How do you get an antibody to cover a greasy surface that has charges mixed into it? The target is an IS204/IS1001/IS1096/IS1165 transposase zinc-finger domain-containing protein from Bacillota, and at this site leucines, valines and isoleucines sit next to acidic side chains. Burying hydrocarbon generally pays, while taking water away from a carboxylate costs energy. The structures and binding outcomes below all come from computation, and none is measured.

Target sequence: MSNFYYIEEMLSLKEAEVTSLEMLEDKQILHLSIPKKEQCCPHCHTRTSRIKDYRSQTVFIAIVNDLPVYAQFRKRRYSCPACYRTFYPSLSFVQPYQRRSQ

Starting antibody Fv: VH: QVQLVQSGAEVKKPGASVKVSCKASGYTFTNYMINWVRQAPGQGLEWMGWINPKSGQTNYAQKVQGRVTMTADTSTSTAYMDLRSLRSDDTAVYYCARQDNRNSFQGMDVWGQGTTVTVSS VL: DIVMTQTPLSLSVTPGQPASISCKSSQSIDSIFGIYYFYWYLQKPGQPPQLLIYKASDRYSGVPDRFSGSGSGTDFTLKISRVEAEDVGIYYCMQKWQNPPTFGQGTKVEIK

Predicted starting complex, target first:
């Protein structure tokens, strides 16, 4: 429920689109696709489409037909060819990538 | 060419059981849940439950909970619905219908031809 | 359980004329991001039901574009822009938002 608002905003801004709903034994997975777009490096303003790696994220959305529904999507980490730094683009549902420990 | 073919009509007395079969062809059986829906004479449609043939997991309507068992045999691509302790109000046409596990928004897209079960004293 | 109430229960239509069927639910049929667990089925005489509309408004493969669905919340509508002889049968709405899935009582469409 806490994530419902942010996912809704991503879809309305076309930062993501729903591709399918998968039924599993104990849950449903709403698959989202984040389109690849050219980004502006936040450090040096060079435009880049270069991908460093990917990070999958799965978040709880709602209960439907007595089953939990989760949104699942893959975020892209971009790299800048000019300054060699990496970043995640600003999306409505992008948690800061700064927490590593547990 | 996707088909669900059901077993033939049954006449039963109250208290008996019936087992209806639903044989699938033309698609990958384990990619689809099988729903069972019944229709009493001159009445609308009533959902009874589903089975996931891959896992054997089931979900039954509360109205028939405890009297129904749904099974699937992946080696024959056949689903079964066993309804016990029959009552006269179980008289209906029983349908099986598939639902895509990977595109579940689409709902029940292919239905069997139906099996008439008559329960009379 | 969510009760689905269809109106009218019977509809007699001149070929080529439009038809409209209403389905009202006893509780709101919520959506996930504008995607409704709401469906329309047609049962032609002597046949099993066939899927017409899913997500409240999306036509199933092979369904003619004269069929359109709309609605939200508690009020859903199926429209047929030009009724043809092959459209005769009983139309059912269905929700799959809450367990158990439930159907409306049906709307019989006939040609006059």
């Amino acid at each position: 429920m806490s994530n419902f608002y942010y996912i809704e905003e991503m879809l309305s801004l076309k930062e993501a689109e729903v591709t399918s709903l998968e039924m599993l034994e104990d849950k449903q997975i709403l698959h989202l696709s984040i389109p690849k777009k050219e980004q502006c490096c936040p450090h040096c303003h060079t435009r880049t489409s270069r991908i460093k790696d990917y990070r999958s994220q799965t978040v709880f959305i709602a209960i439907v037909n007595d089953l939990p529904v989760y949104a699942q999507f893959r975020k892209r980490r971009y790299s800048c060819p000019a300054c060699y730094r990496t970043f995640y683009p600003s999306l409505s549902f992008v948690q800061p990538y700064q927490r590593r420990s547990q | 060419q996707v088909q669900l073919v059901q077993s033939g009509a049954e006449v039963k007395k109250p208290g008996a059981s019936v087992k209806v079969s639903c044989k699938a062809s033309g698609y990958t059986f384990t990619n689809y849940m099988i729903n069972w829906v019944r229709q009493a004479p001159g009445q609308g449609l009533e959902w009874m439950g589903w089975i996931n043939p891959k896992s054997g997991q089931t979900n039954y309507a509360q109205k028939v909970q405890g009297r129904v068992t749904m099974t699937a045999d992946t080696s024959t691509s056949t689903a079964y619905m066993d309804l016990r302790s029959l009552r006269s109000d179980d008289t209906a046409v029983y349908y099986c219908a598939r639902q895509d596990n990977r595109n579940s928004f689409q709902g029940m897209d292919v239905w069997g031809q139906g099996t008439t079960v008559t329960v009379s004293s | 359980d969510i009760v689905m109430t269809q109106t009218p229960l019977s509809l007699s239509v001149t070929p080529g004329q439009p038809a409209s069927i209403s389905c009202k639910s006893s509780q709101s049929i919520d959506s996930i991001f504008g995607i409704y667990y709401f469906y329309w089925y047609l049962q032609k005489p002597g046949q099993p039901p066939q899927l017409l509309i899913y997500k409240a408004s999306d036509r199933y493969s092979g369904v003619p574009d004269r069929f359109s669905g709309s609605g939200s919340g508690t009020d859903f509508t199926l429209k047929i822009s030009r009724v043809e002889a092959e459209d005769v049968g009983i139309y059912y709405c269905m929700q799959k938002w809450q367990n158990p899935p439930t159907f409306g009582q049906g709307t019989k469409v006939e040609i006059k």

H: and L: mark the binder's heavy and light chains, and target residues have no prefix. Numbering is sequential along each chain, not by an antibody scheme.

## Variant 1

The starting design is the current lead, and it cannot be placed reliably on the target, so its contacts are unknown. Assuming it acquires L:Ile32→Glu and L:Ile35→Glu in CDR-L1, the complex is predicted to be less stable. The variant's placement is uncertain too. Extra carboxylates may be a poor match for a greasy, acidic site.

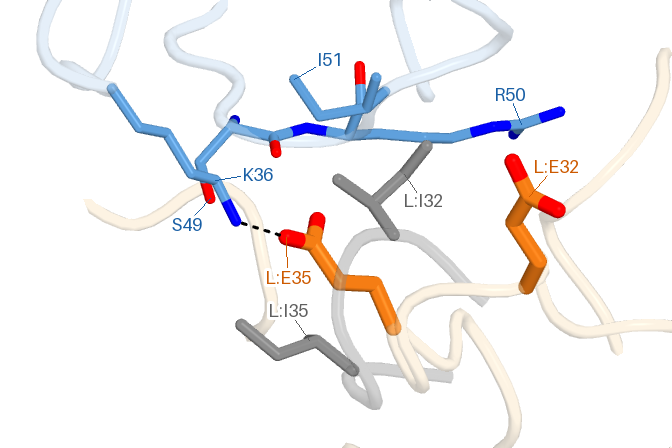
L:Ile32→Glu and L:Ile35→Glu near target Lys36, Ser49, Arg50 and Ile51, with the old binder laid onto the new pose (old side chains gray, new ones orange, target residues blue). Here and below, any dashes link polar atoms that lie close in one sampled model; the text goes by what most predictions agree on, which may be fewer bonds.

## Variant 2

Together, L:Phe33→Pro in CDR-L1 and L:Asn99→Asp in CDR-L3 make the modelled binder less sticky. There are no trustworthy contacts to consult, but trading an aromatic ring for a backbone restriction could hurt, as could the added negative charge.

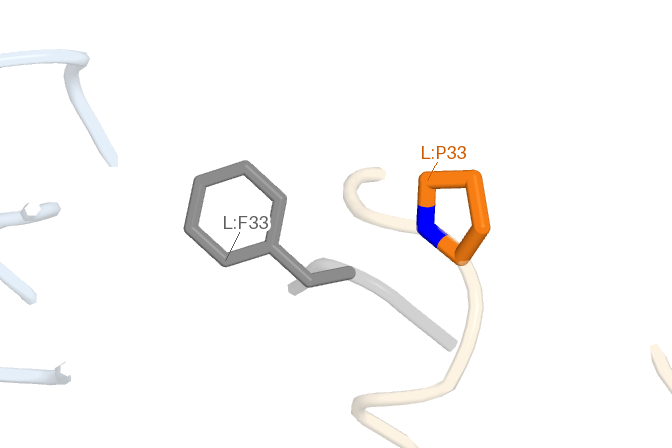
L:Phe33→Pro, with the old binder laid onto the new pose and no target residue close enough to draw.

## Variant 3

This variant combines H:Arg102→Tyr and H:Asn103→Asp in CDR-H3 with L:Ile32→Leu and L:Tyr37→Pro in CDR-L1. Against the current lead, its predicted binding is worse. No dependable binding mode emerges, and the loss cannot be assigned to any one replacement.

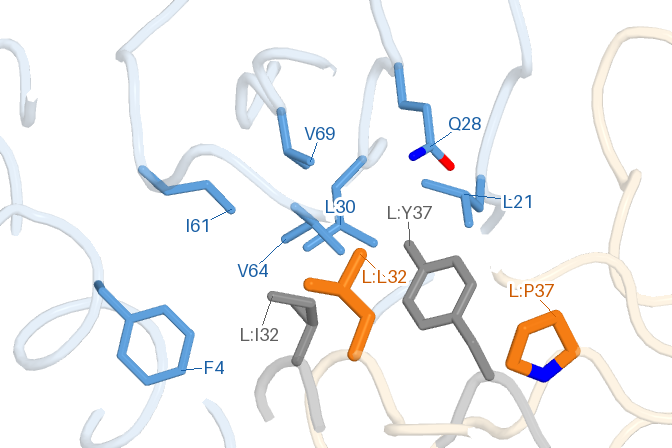
L:Ile32→Leu and L:Tyr37→Pro, with target residues including Phe4, Leu21, Ile61 and Val64.

## Variant 4

With H:Gln57→Arg in CDR-H2, H:Asn101→Ala and H:Ser104→Pro in CDR-H3, and L:Tyr37→Phe in CDR-L1, the computed affinity declines. The binder's position remains unsettled, so contacts offer no explanation.

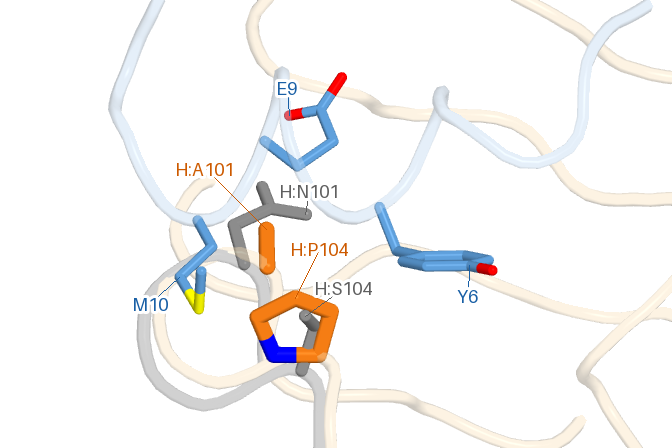
H:Ser104→Pro and H:Asn101→Ala near target Tyr6, Glu9 and Met10, with the old binder laid onto the new pose.

## Variant 5

If the binder takes on H:Arg102→His and L:Asn99→Asp, the complex is expected to be less stable. Both replacements shift the charge in the negative direction, which may be unwelcome near an acidic site, though there is no reliable geometry to back that up.

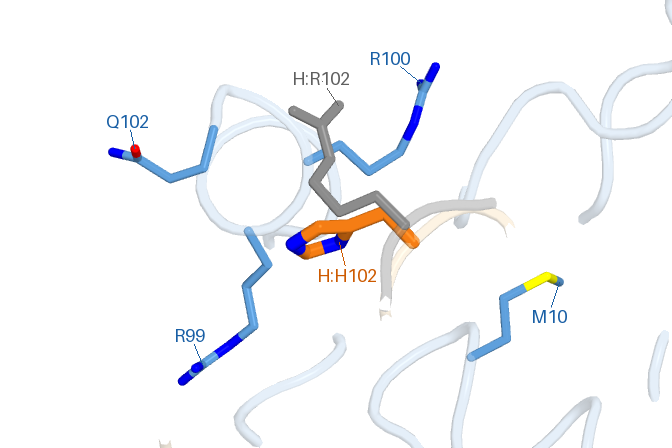
H:Arg102→His near target Met10, Arg99, Arg100 and Gln102, with the old binder laid onto the new pose.

## Variant 6

L:Tyr37→Ala and L:Asn99→Ser shrink a side chain in each of two light-chain loops. They leave the binder less sticky in the prediction and still without a clear position. Having less surface to bury is one possible cause.

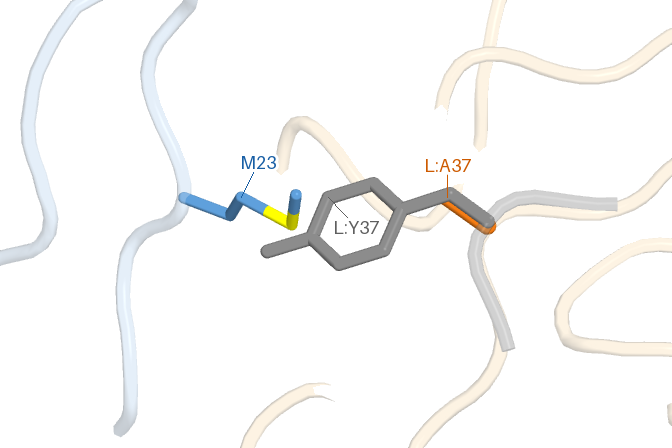
L:Tyr37→Ala near target Met23, with the old binder laid onto the new pose.

## Variant 7

Here H:Asn101→Phe and H:Arg102→Gln come with L:Ile32→Leu and L:Phe33→Met. Compared with the current lead, still the starting design, computed binding is worse. The placement is too doubtful to say why.

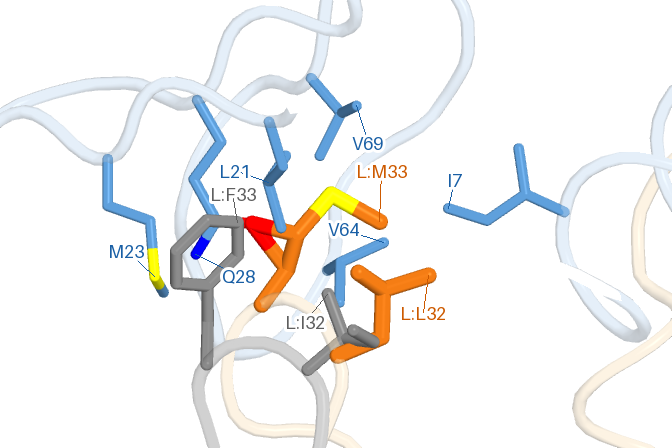
L:Phe33→Met and L:Ile32→Leu near target Ile7, Leu21, Val64 and Val69, with the old binder laid onto the new pose.

## Variant 8

For H:Met33→Phe in CDR-H1 plus H:Arg102→Leu in CDR-H3, the predicted affinity improves, and this variant becomes the current lead.

The binder now has a credible position. H:Phe33 rests against target Met23 and Leu24, and H:Leu102 lies against Glu22. A rigid ring may give those nonpolar strand residues a better surface than flexible methionine does, while leucine can cover the hydrocarbon stem of the glutamate. The replacements arrive together, so neither can claim the gain alone.

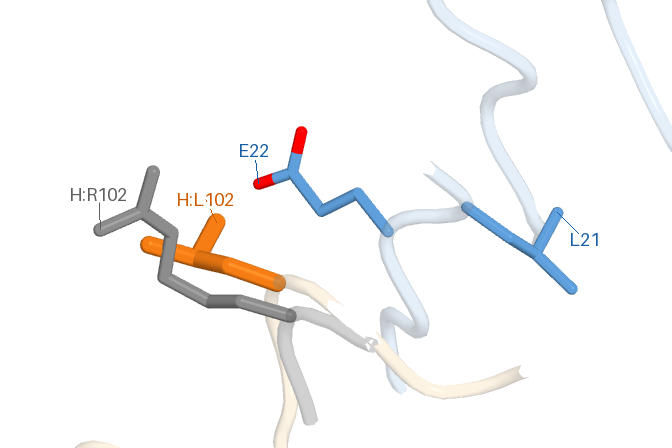
H:Arg102→Leu beside target Leu21 and Glu22.

## Variant 9

L:Lys96→Trp and L:Trp97→Val alter neighbours in CDR-L3. The lysine only grazes target Val64 and Asn65, while L:Trp97 leans on Val64 and shares a backbone-to-backbone hydrogen bond with Asn65. With both replacements, the complex is predicted to be less stable.

L:Val97 keeps the hydrogen bond but loses the packing against Val64, and L:Trp96 makes hardly any contact. Elsewhere, H:Phe33 loses Leu24, and H:Trp50 loses Met23 and Glu25. Moving the large ring one position along apparently disturbs the fit of both chains.

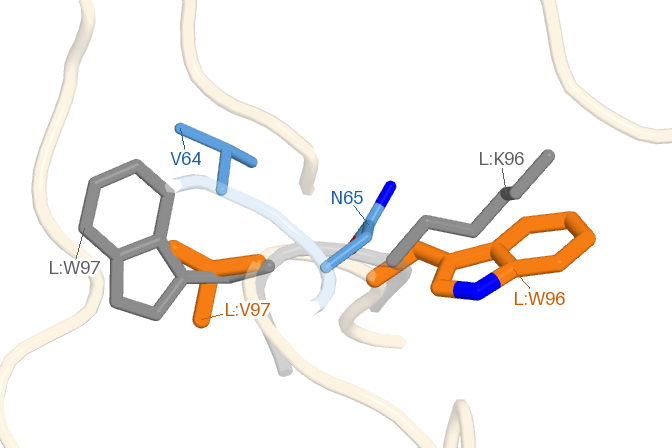
L:Trp97→Val and L:Lys96→Trp beside target Val64 and Asn65.

## Variant 10

The replacements are H:Asn52→Phe in CDR-H2 and L:Tyr37→Phe. In the current lead, H:Asn52 hydrogen-bonds to target Glu25, and L:Tyr37 sits against Leu21 and Val64 while hydrogen-bonding to Gln28. The pair renders the modelled binder stickier, and both are carried forward.

H:Phe52 now lies against Glu25, and L:Phe37 keeps its contacts with Leu21 and Val64. Both hydrogen bonds are gone, which suggests they were doing little to repay the cost of removing water from the polar groups. L:Phe37 also appeared in variant 4, with different partners and the opposite result, so its own contribution is unresolved.

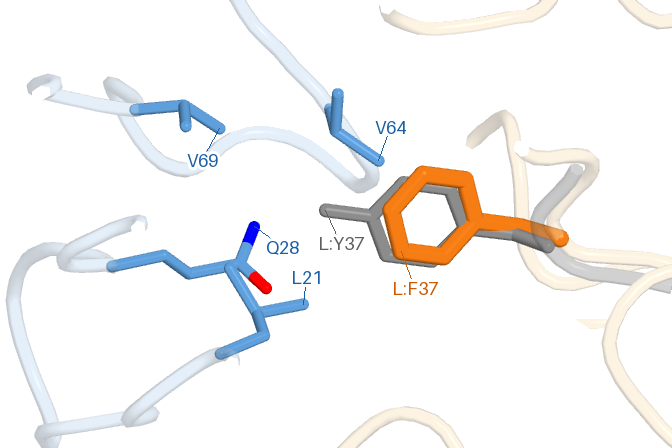
L:Tyr37→Phe among target Leu21, Gln28, Val64 and Val69.

## Variant 11

This variant carries H:Asn101→Ala, H:Leu102→Arg, L:Lys96→Thr and L:Asn99→Lys. Beforehand, H:Asn101 pairs its backbone with that of target Met23, H:Leu102 covers Glu22, and L:Lys96 brushes Val64 and Asn65. L:Asn99 lies against Asn65 and Asp66, with a backbone hydrogen bond to Asn65. Against the current lead, predicted binding is better, so all four replacements stay.

H:Ala101 preserves the backbone pairing, and L:Thr96 stays peripheral. The restored H:Arg102 only skims Ser20, Leu21 and Glu22, so leucine there is evidently not essential. L:Lys99 loses the hydrogen bond but remains against Asn65 and Asp66, where its charge may complement the aspartate. H:Ser104 also gains contact with Met23, and L:Pro101 with Asn65, so the benefit could come from both CDR3 loops settling more closely.

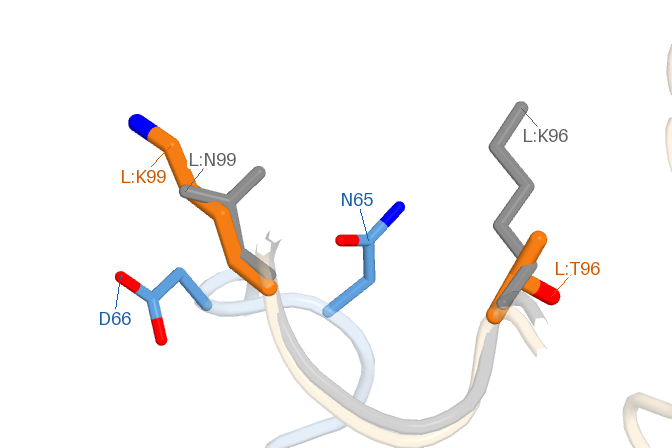
L:Asn99→Lys and L:Lys96→Thr beside target Asn65 and Asp66.

## Variant 12

H:Ala101→Tyr, H:Phe105→Tyr, L:Phe37→Trp and L:Thr96→Leu each enlarge a side chain. In the current lead, H:Ala101 bonds to the backbone of target Met23, and H:Phe105 nestles among Val18, Ser20, Leu21 and Leu30. L:Phe37 meets Leu21 and Val64, while L:Thr96 scarcely reaches Val64 and Asn65. The computed affinity declines sharply.

The binder can no longer be placed with confidence. Crowding is a plausible cause, as is putting a hydroxyl into the mostly nonpolar surroundings of H:Phe105, but the effects cannot be separated.

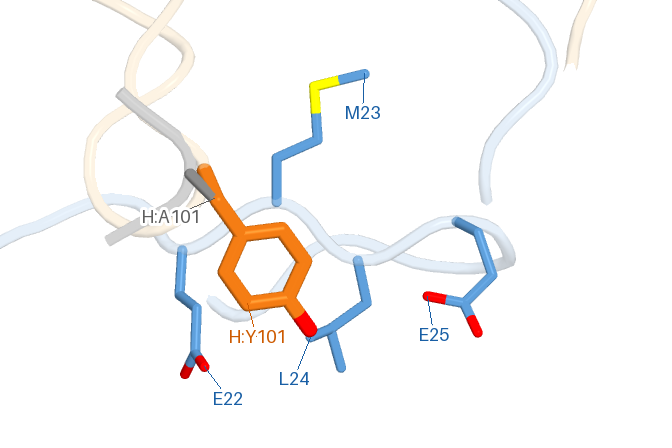
H:Ala101→Tyr near target Glu22, Met23, Leu24 and Glu25, with the variant laid onto the earlier design's pose.

## Variant 13

Next come H:Trp50→Lys, H:Ala101→Trp, L:Ile32→Val and L:Trp97→Ser. H:Trp50 covers target Met23 and Glu25, L:Ile32 fits against Ile61, Val64 and Val69, and L:Trp97 rests on Val64. The backbones of H:Ala101 and L:Trp97 pair with Met23 and Asn65, respectively. Assuming the binder acquires all four replacements, the complex is expected to be far less stable.

No reliable binding mode survives. Three packing side chains shrink at once, which probably gives up too much buried surface, and a bulky ring at H:101 may obstruct the backbone pairing.

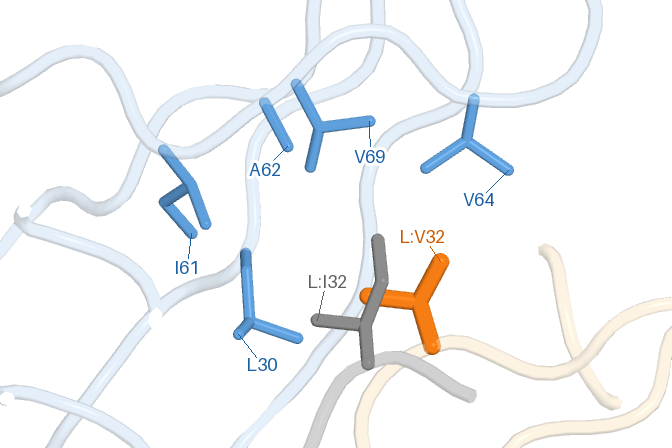
L:Ile32→Val among target Leu30, Ile61, Ala62, Val64 and Val69.

## Variant 14

H:Ser55→Phe in CDR-H2 and L:Thr96→Leu change residues at the rim, where the serine just reaches target Glu25 and the threonine grazes Val64 and Asn65. Together they make the binder far less sticky in the prediction.

H:Phe55 now presses against Glu25, and H:Asn103 gains a backbone-to-backbone hydrogen bond with Leu21. L:Leu96 remains marginal, while L:Pro101 loses its contact with Asn65. These changes do not explain so large a drop, although shielding Glu25 from water or shifting CDR-L3 might contribute.

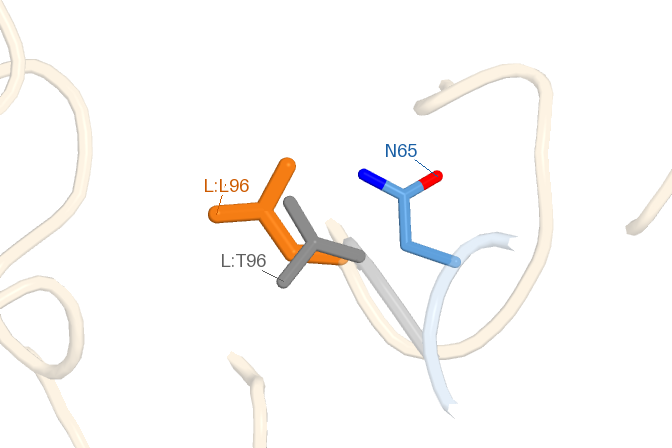
L:Thr96→Leu beside target Asn65.

## Variant 15

This variant pairs H:Ser104→Asp with L:Lys99→His. The serine hydrogen-bonds to the backbone of target Leu21 through both its own backbone and its hydroxyl, and it also touches Met23. The lysine lies against Asn65 and Asp66. Set against the current lead, predicted binding is far worse.

The binder's position becomes uncertain again. A charged aspartate side chain cannot donate a hydrogen bond as serine does, and it would sit near Glu22. Histidine, being mostly neutral, would also give up any attraction to Asp66. Either change could be responsible.

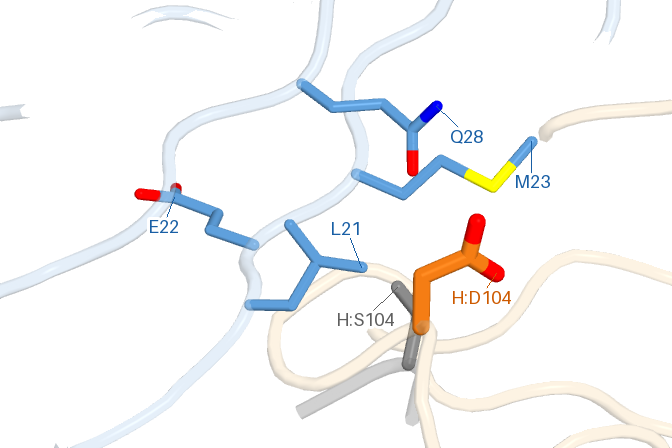
H:Ser104→Asp near target Leu21, Glu22, Met23 and Gln28, with the variant laid onto the earlier design's pose.

## What the target wants

The best design overall is variant 11, which differs from the start at H:Phe33, H:Phe52, H:Ala101, L:Phe37, L:Thr96 and L:Lys99. Its predicted binding is far better than the start's, and its interface is modelled with moderate confidence.

Its sequence: VH: QVQLVQSGAEVKKPGASVKVSCKASGYTFTNYFINWVRQAPGQGLEWMGWIFPKSGQTNYAQKVQGRVTMTADTSTSTAYMDLRSLRSDDTAVYYCARQDARNSFQGMDVWGQGTTVTVSS VL: DIVMTQTPLSLSVTPGQPASISCKSSQSIDSIFGIYFFYWYLQKPGQPPQLLIYKASDRYSGVPDRFSGSGSGTDFTLKISRVEAEDVGIYYCMQTWQKPPTFGQGTKVEIK

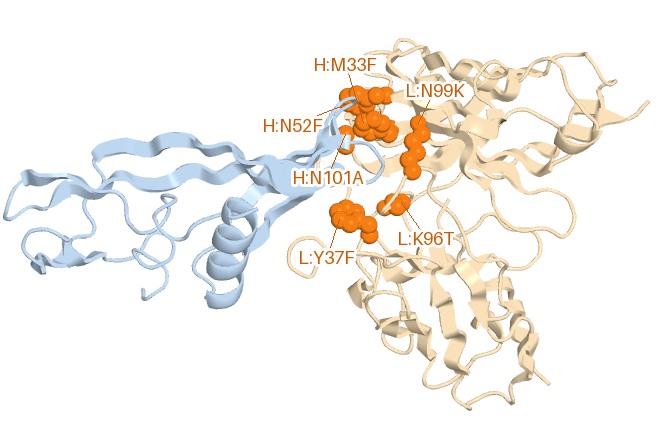
The whole complex, with the target pale blue, the binder pale orange and side chains that differ from the start as orange spheres.

The predictions favor broad nonpolar coverage. On the heavy chain, that means aromatic rings at H:33 and H:50 over target Met23 and Glu25, and H:Phe105 against Val18, Leu21 and Leu30. On the light chain, L:Ile32, L:Phe37 and L:Trp97 gather around Val64, L:Ile35 meets Val18, and L:Phe33 reaches the helix at Phe4, Ile7, Glu8 and Leu11.

The favored hydrogen bonds mostly involve backbone. Small residues suit CDR-H3 where it pairs with the target strand, with H:Ala101 at Met23 and H:Ser104 at Leu21, while L:Trp97 pairs with Asn65. Lysine at L:99 looks a reasonable partner for Asp66.

The warnings come from combined replacements, so they apply only tentatively to single positions. The predictions argue against adding acids to the contact loops, shrinking the packing tryptophans, putting proline into CDR-L1 or CDR-H3, and placing bulky hydrophobic side chains at H:55, H:101 or L:96.